# Shaping a minibinder for the chromophore lyase CpcT/CpeT 1

The starting design was a helical minibinder of 81 residues, directed at chromophore lyase CpcT/CpeT 1 from Gloeobacter violaceus. All structures and outcomes here reflect a computed view of the interface, with nothing measured in a laboratory.

Target sequence: MLSSGQSESLNQPMRMVICCLLLSTGLLAAVPSPAEQNALPATERQVEEVVTRLTGIMTTTQQAQSDAARPDVRMTTCSVQLEGDKSKAIYLYQEQTMSNNLGAPYRQRLLRIAASADGRAVESAGFKFVEAKPLAGLCAKPAAERLIAPMALDGDPTCTVRLVQAGDKYMGTTPEGGCQSNVRGAARITNEITLYKEGMDTRDRGFDAQGNQVWGAKEEPYRFRRLTP

Starting binder sequence: DEEDERALRELAEFMNELLPDLSLAELMERAESIAREVTNVNEYASAILDFFQEQGGDVSDQYGLLMVIFELFDDDFFANL

The two are predicted to dock like this:
Amino acid sequence: MLSSGQSESLNQPMRMVICCLLLSTGLLAAVPSPAEQNALPATERQVEEVVTRLTGIMTTTQQAQSDAARPDVRMTTCSVQLEGDKSKAIYLYQEQTMSNNLGAPYRQRLLRIAASADGRAVESAGFKFVEAKPLAGLCAKPAAERLIAPMALDGDPTCTVRLVQAGDKYMGTTPEGGCQSNVRGAARITNEITLYKEGMDTRDRGFDAQGNQVWGAKEEPYRFRRLTP
Amino acid sequence: DEEDERALRELAEFMNELLPDLSLAELMERAESIAREVTNVNEYASAILDFFQEQGGDVSDQYGLLMVIFELFDDDFFANL
Repeated sequence: MLSSGQSESLNQPMRMVICCLLLSTGLLAAVPSPAEQNALPATERQVEEVVTRLTGIMTTTQQAQSDAARPDVRMTTCSVQLEGDKSKAIYLYQEQTMSNNLGAPYRQRLLRIAASADGRAVESAGFKFVEAKPLAGLCAKPAAERLIAPMALDGDPTCTVRLVQAGDKYMGTTPEGGCQSNVRGAARITNEITLYKEGMDTRDRGFDAQGNQVWGAKEEPYRFRRLTP
Repeated sequence: DEEDERALRELAEFMNELLPDLSLAELMERAESIAREVTNVNEYASAILDFFQEQGGDVSDQYGLLMVIFELFDDDFFANL
């Protein structure tokens, strides 16, 4: 009677079971790479900050009071839900009006705010609407009623702004070479954005097909400042 | 004066690209009429945008129209009418 057979029997089945369980547990418990972990918290915080700074009411009223050649406009932005969207992106409805004509927006966009694929920036992708006029005043509605159907969007975004944190602000521009346009001889338009806690500065310029600037010569940006403290 | 007439014509020509069903003459007359009804460039821009919308203008063109108005006009234009 030798105990060697019992020892082999017990050792082999338990070692196989332990190895299989450990391999299964190890595979299921795989931890994201250090780069993925380090990027997610900071980029998610930056997305939330950009959303917070864009949300609400801003005006150029102070600038227009000191410079008679400047527009007095209102930018109103609120969170909305894009129906059927399962992503972590945040959607903002934004409308711009003359301050003296709040019922007639001259620009309306859905903005998709999300981390860039490389995790180094916040992207603001602007969608146009098939029919924008019925959406006027959407931000005055209760949050539960702020729903956008995907069918309401007119194609894919064509001009995504990439916002990078620079100290206490976010800075961004339209893609390299600008966005396609037809305005006053411009083949391409650029927009430069600086986003603060208290507001946003923007500068638009138009360029012809040869890259010559054809309008937007003013050096001073449009200065949007928050209406509420 | 010649600068004022050029600004109105440039605006009317730009609007005619966006509203091809109206003639340049109709747009010139409307741009002049609105200019006589307002006292500053912000009132003018609002009134031109209202007119543009009333004519079935594409909402996607309104931002460009606003920019054109503020490049062509300032408050001094209306003070001299």

The binder sat mainly on its third and fourth helices. Helix 3 covered target M98 and formed hydrogen bonds to the loops at R70–D72 and N100–N101. Helix 4 laid hydrophobic side chains against target P71, M98, Y106 and W215, and its E71 formed a salt bridge with target R184. Each mutant was made from and compared with the template, meaning the best design so far.

## N42L and F70Y

Combining N42L in helix 3 with F70Y in helix 4 gave a large predicted loss. Binder N42 had hydrogen-bonded to the backbone of target R70 and D72, while binder F70 lay against target A69, R70, P71 and M98. The mutant could not be placed reliably. Leucine lacks the amide and tyrosine adds a hydroxyl to a packed ring, so either change could have been responsible.

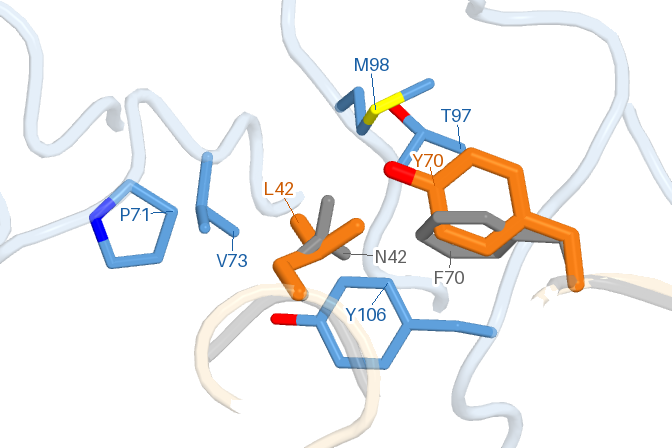
N42L and F70Y near target P71, M98 and Y106, with the old binder laid onto the new pose, old side chains in gray, new ones in orange and target residues in blue. Dashes in these pictures mark polar contacts in a single prediction; the text follows the consensus of the predictions, so the two can differ.

## N42Q

The N42Q mutant scored above the starting design and became the template. Glutamine kept the hydrogen bond to the target D72 backbone and the packing against D72 and M98. It left target R70 and P71 but gained packing and a hydrogen bond at N100, which lost its bond to binder S46. A longer reach with the amide preserved may have suited the space between these target loops.

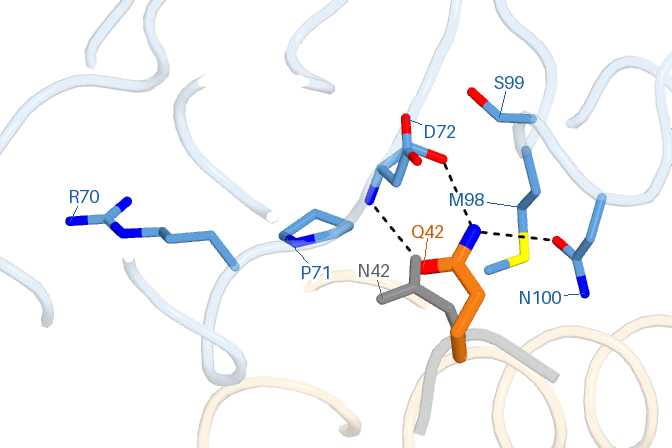
N42Q among target R70, P71, D72, M98 and N100.

## G64Y

G64Y, in helix 4, was predicted to strengthen binding and was carried forward. Glycine had made no lasting contact, whereas tyrosine rested against target V183, R184 and W215. The ring probably helped by covering surface that had been left unused. Binder Q42 also shifted back toward target R70 and P71.

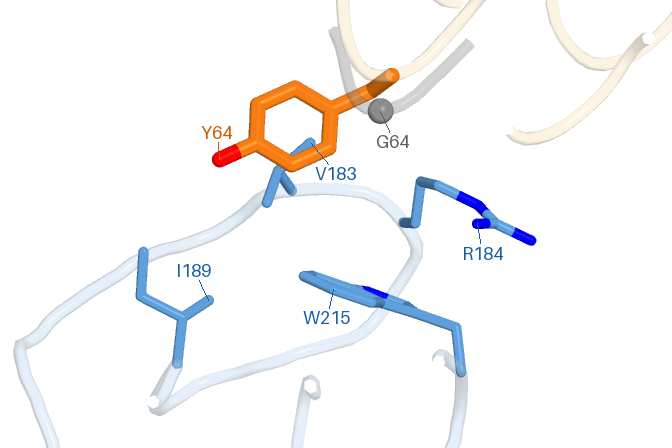
G64Y beside target V183, R184, I189 and W215.

## Q53F and Y64I

With Q53F in helix 3 and Y64I in helix 4, the mutant scored far below the template. Binder Q53 had hydrogen-bonded to the backbone of target P105, which a phenylalanine side chain cannot do, and F53 lay against target K133 instead. Binder I64 still met target V183 and W215 but no longer R184. Either lost interaction may have mattered.

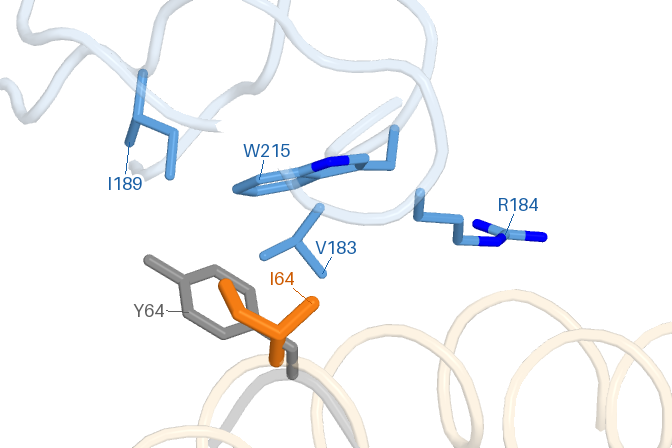
Y64I with target V183, R184, I189 and W215.

## D61R

Reversing a charge in helix 4 through D61R left predicted binding about the same. Aspartate had no regular partner on the target, and arginine reached the backbone of target N182 with a hydrogen bond. The extra bond brought no evident benefit, and the change was not kept.

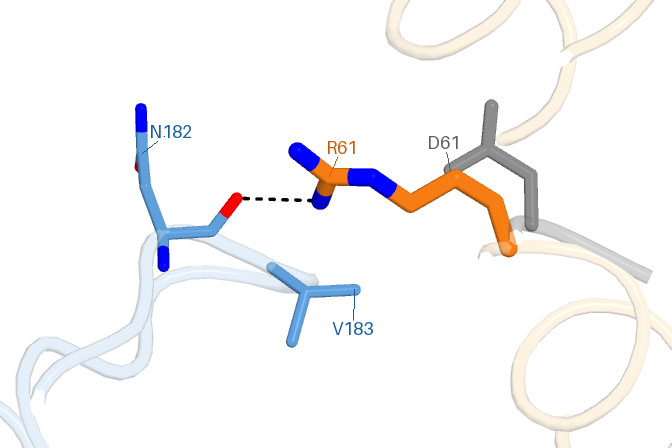
D61R near target N182 and V183.

## S60D and Q62L

The helix 4 changes S60D and Q62L produced a slight predicted gain, and both entered the template. Serine had only grazed target K128, but aspartate formed salt bridges with both K128 and R109. Leucine took over glutamine's contact with target Y106. Charge pairing, a more hydrophobic partner for the ring, or both could explain the gain.

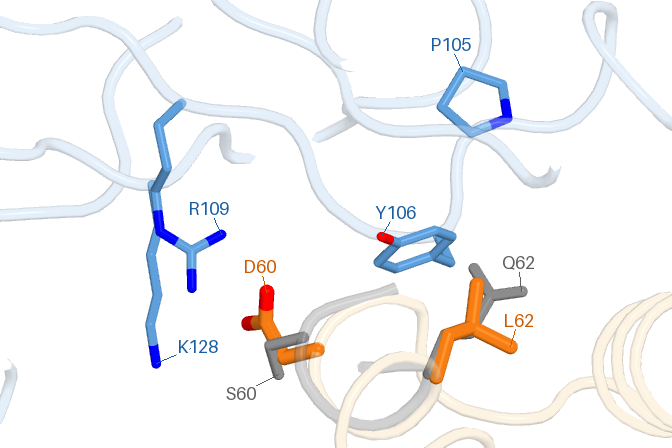
S60D and Q62L with target P105, Y106, R109 and K128.

## F14Y and D61R

Pairing F14Y in helix 1 with D61R was predicted to weaken binding greatly. In the template, F14 leaned on target R184 and D61 had no steady contact. The mutant's placement was too uncertain for its contacts to be read. The earlier neutrality of D61R cast some suspicion on F14Y, but the neighbouring binder positions 60 and 62 had since changed, so the cause stayed open.

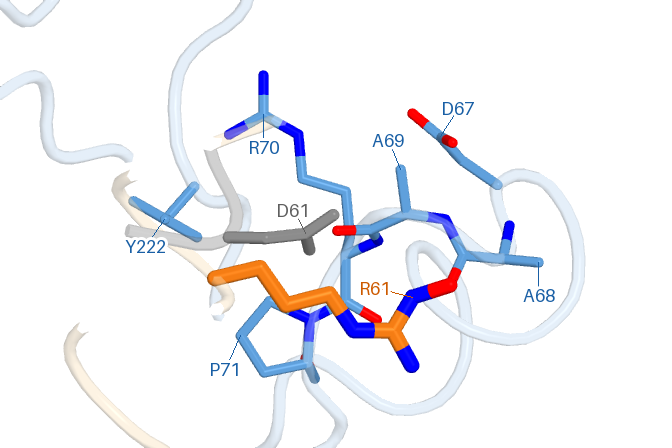
D61R with the old binder laid onto the new pose, showing target D67 to P71 and Y222.

## A45Y and V68T

A mutant carrying A45Y in helix 3 and V68T in helix 4 scored level with the template and was set aside. Tyrosine kept alanine's contact with target M98, adding packing at P71 and a hydrogen bond to the A69 backbone. Threonine touched target R184 as valine had. Losses elsewhere, including the salt bridge from binder D60 to target K128, may have offset the additions.

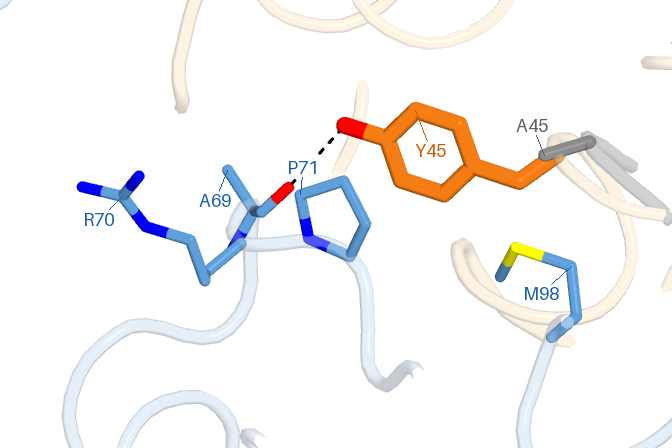
A45Y beside target A69, R70, P71 and M98.

## E43Q

E43Q, in helix 3, made little difference to the prediction and was not adopted. Both glutamate and glutamine merely brushed target N100, suggesting that this charge at the rim mattered little.

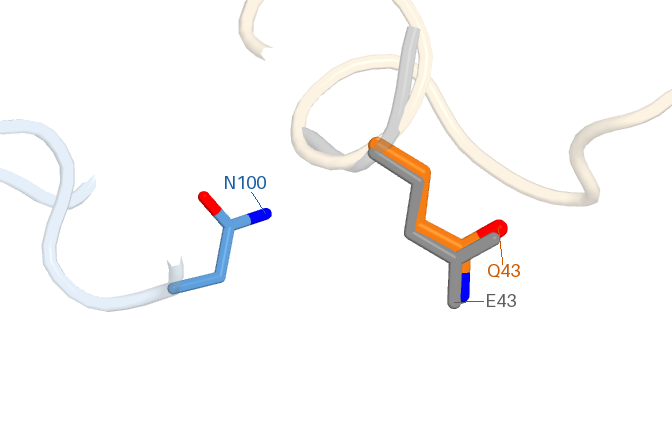
E43Q next to target N100.

## Q42N and D60S

Restoring two starting residues with Q42N and D60S brought a predicted loss. Asparagine held on to the target D72 backbone but lost the bond to R70 and the packing against P71 and D72. Serine gave up the salt bridges to target R109 and K128. The result agreed with the earlier gains without showing each position's share.

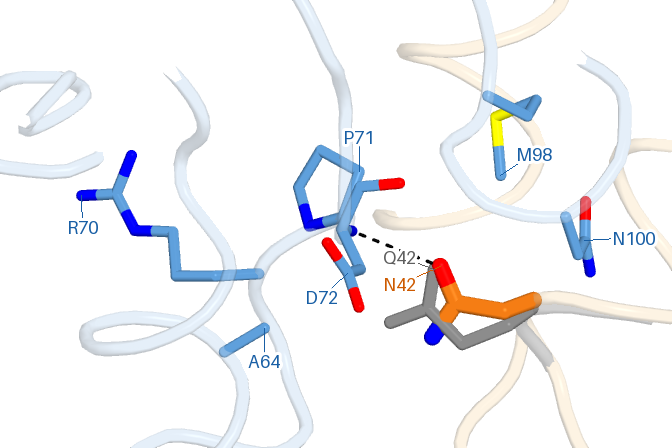
Q42N among target R70, P71, D72, M98 and N100.

## V41Y and D50F

Together, V41Y and D50F in helix 3 scored far below the template. Valine had scarcely reached target A68, and tyrosine settled against both A68 and A69. Phenylalanine, however, lost aspartate's hydrogen bond to target N101 and found no steady replacement. A nonpolar ring beside a polar loop was a plausible cost, although V41Y could not be cleared.

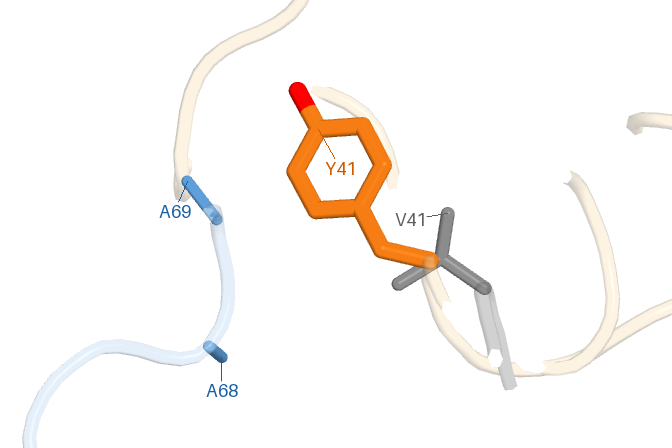
V41Y beside target A68 and A69.

## Y63V and E71Y

Introducing Y63V and E71Y into helix 4 led to a large predicted loss. Binder Y63 had lain against target Y106, R107 and D204 and hydrogen-bonded to D204, whereas valine reached only Y106. Binder Y71 touched target R184 but could not preserve glutamate's salt bridge. Two polar links vanished at once, and both losses may have contributed.

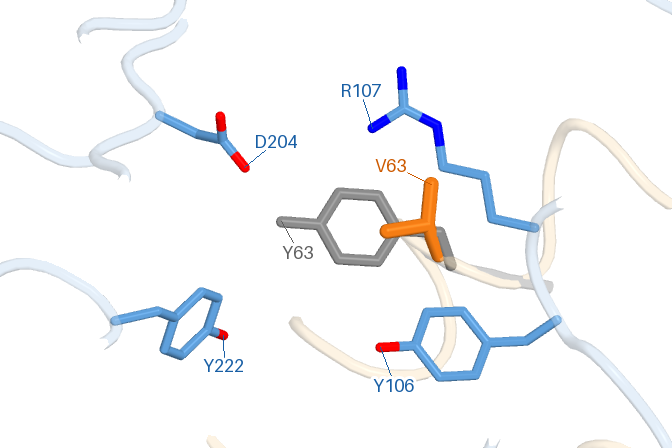
Y63V with target Y106, R107, D204 and Y222.

## F14D and L62W

The mutant with F14D and L62W scored below the template. Aspartate kept phenylalanine's contact with target R184 and added a salt bridge, while tryptophan met target Y106 as leucine had. These local contacts did not explain the loss. Farther away, binder Q42 slipped from target R70 and P71, which may have reflected a less favorable seating.

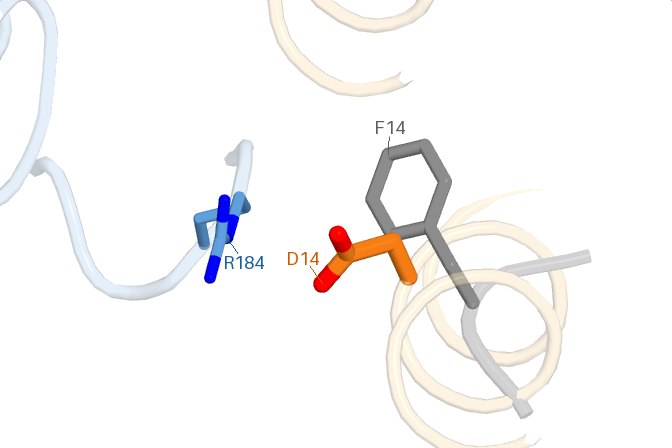
F14D next to target R184.

## Y64V and M67T

Y64V and M67T, both in helix 4, were jointly predicted to weaken binding. Valine retained target W215 but lost tyrosine's contacts with V183 and R184. Threonine touched target G216, where methionine had rested on W215. The shorter side chains probably covered this patch less fully, though their effects were not separated.

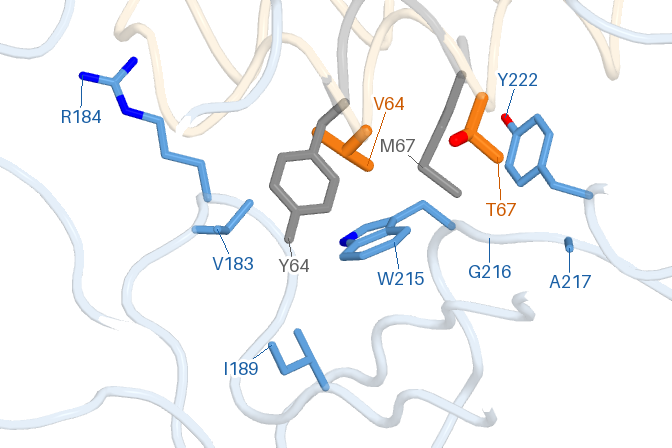
Y64V and M67T near target V183, R184, W215 and G216.

## Y63R

On its own, Y63R gave a predicted loss. Arginine still lay against target Y106 and R107, and it replaced tyrosine's hydrogen bond to D204 with a salt bridge. It also brought a positive charge close to target R107. A neutral ring with a hydroxyl seemed better suited to this site of mixed charge.

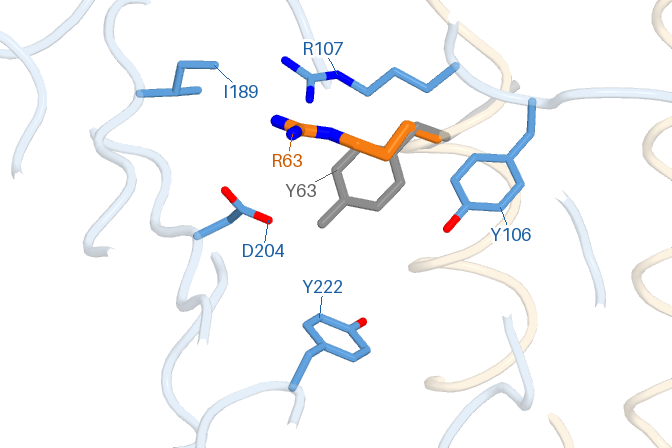
Y63R among target Y106, R107, I189, D204 and Y222.

## L66P

The L66P mutant scored below the template. Proline kept leucine's contacts with target M98 and Y106 and added P71, while binder Q42 lost its hold on target R70, P71 and M98. Proline lacks the backbone NH used in helical hydrogen bonding, so strain in helix 4 was a likely cause.

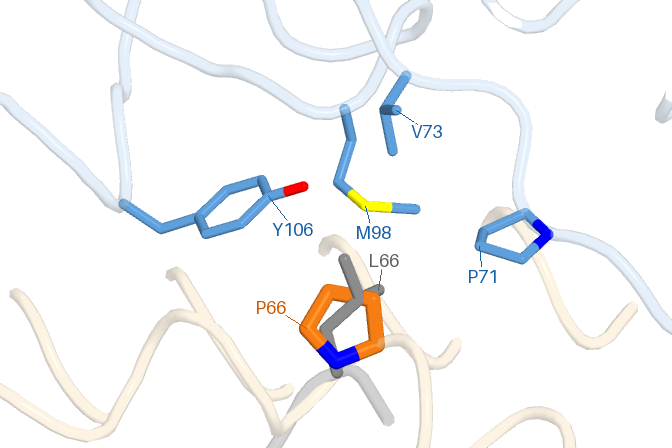
L66P with target P71, V73, M98 and Y106.

## The design with N42Q, S60D, Q62L and G64Y

The best design carried N42Q, S60D, Q62L and G64Y. It scored far above the start, and its interface was predicted with confidence.

Final binder sequence: DEEDERALRELAEFMNELLPDLSLAELMERAESIAREVTNVQEYASAILDFFQEQGGDVDDLYYLLMVIFELFDDDFFANL

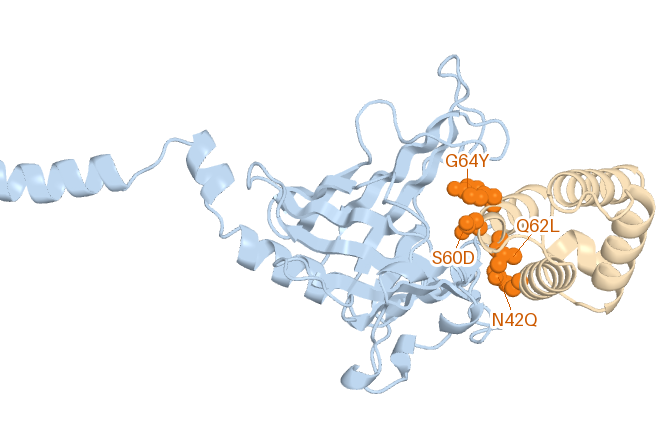
The whole final complex, with the target in pale blue, the binder in pale orange and the side chains that differ from the start as orange spheres.

## What the target asked of a binder

Along binder helix 3, the predictions favored polar side chains facing the target's loops. Glutamine at 42 outperformed asparagine, while S46 and D50 supplied hydrogen bonds to target N100 and N101.

Along helix 4, they favored tyrosine at 63 for target Y106, R107 and D204, and tyrosine at 64 for target V183, R184 and W215. Binder L66, M67 and F70 provided hydrophobic packing, and binder F14, V68 and E71 gathered around target R184. An acid at 60 facing target R109 and K128, together with leucine at 62, added a slight advantage.

The clearest things to avoid were arginine at binder position 63 and proline at 66. Paired changes also argued, less directly, against shrinking positions 63, 64 and 67 or trading the polar groups at 42, 50, 53 and 71 for hydrophobic or aromatic ones. A new hydrogen bond or salt bridge did not by itself ensure a predicted gain.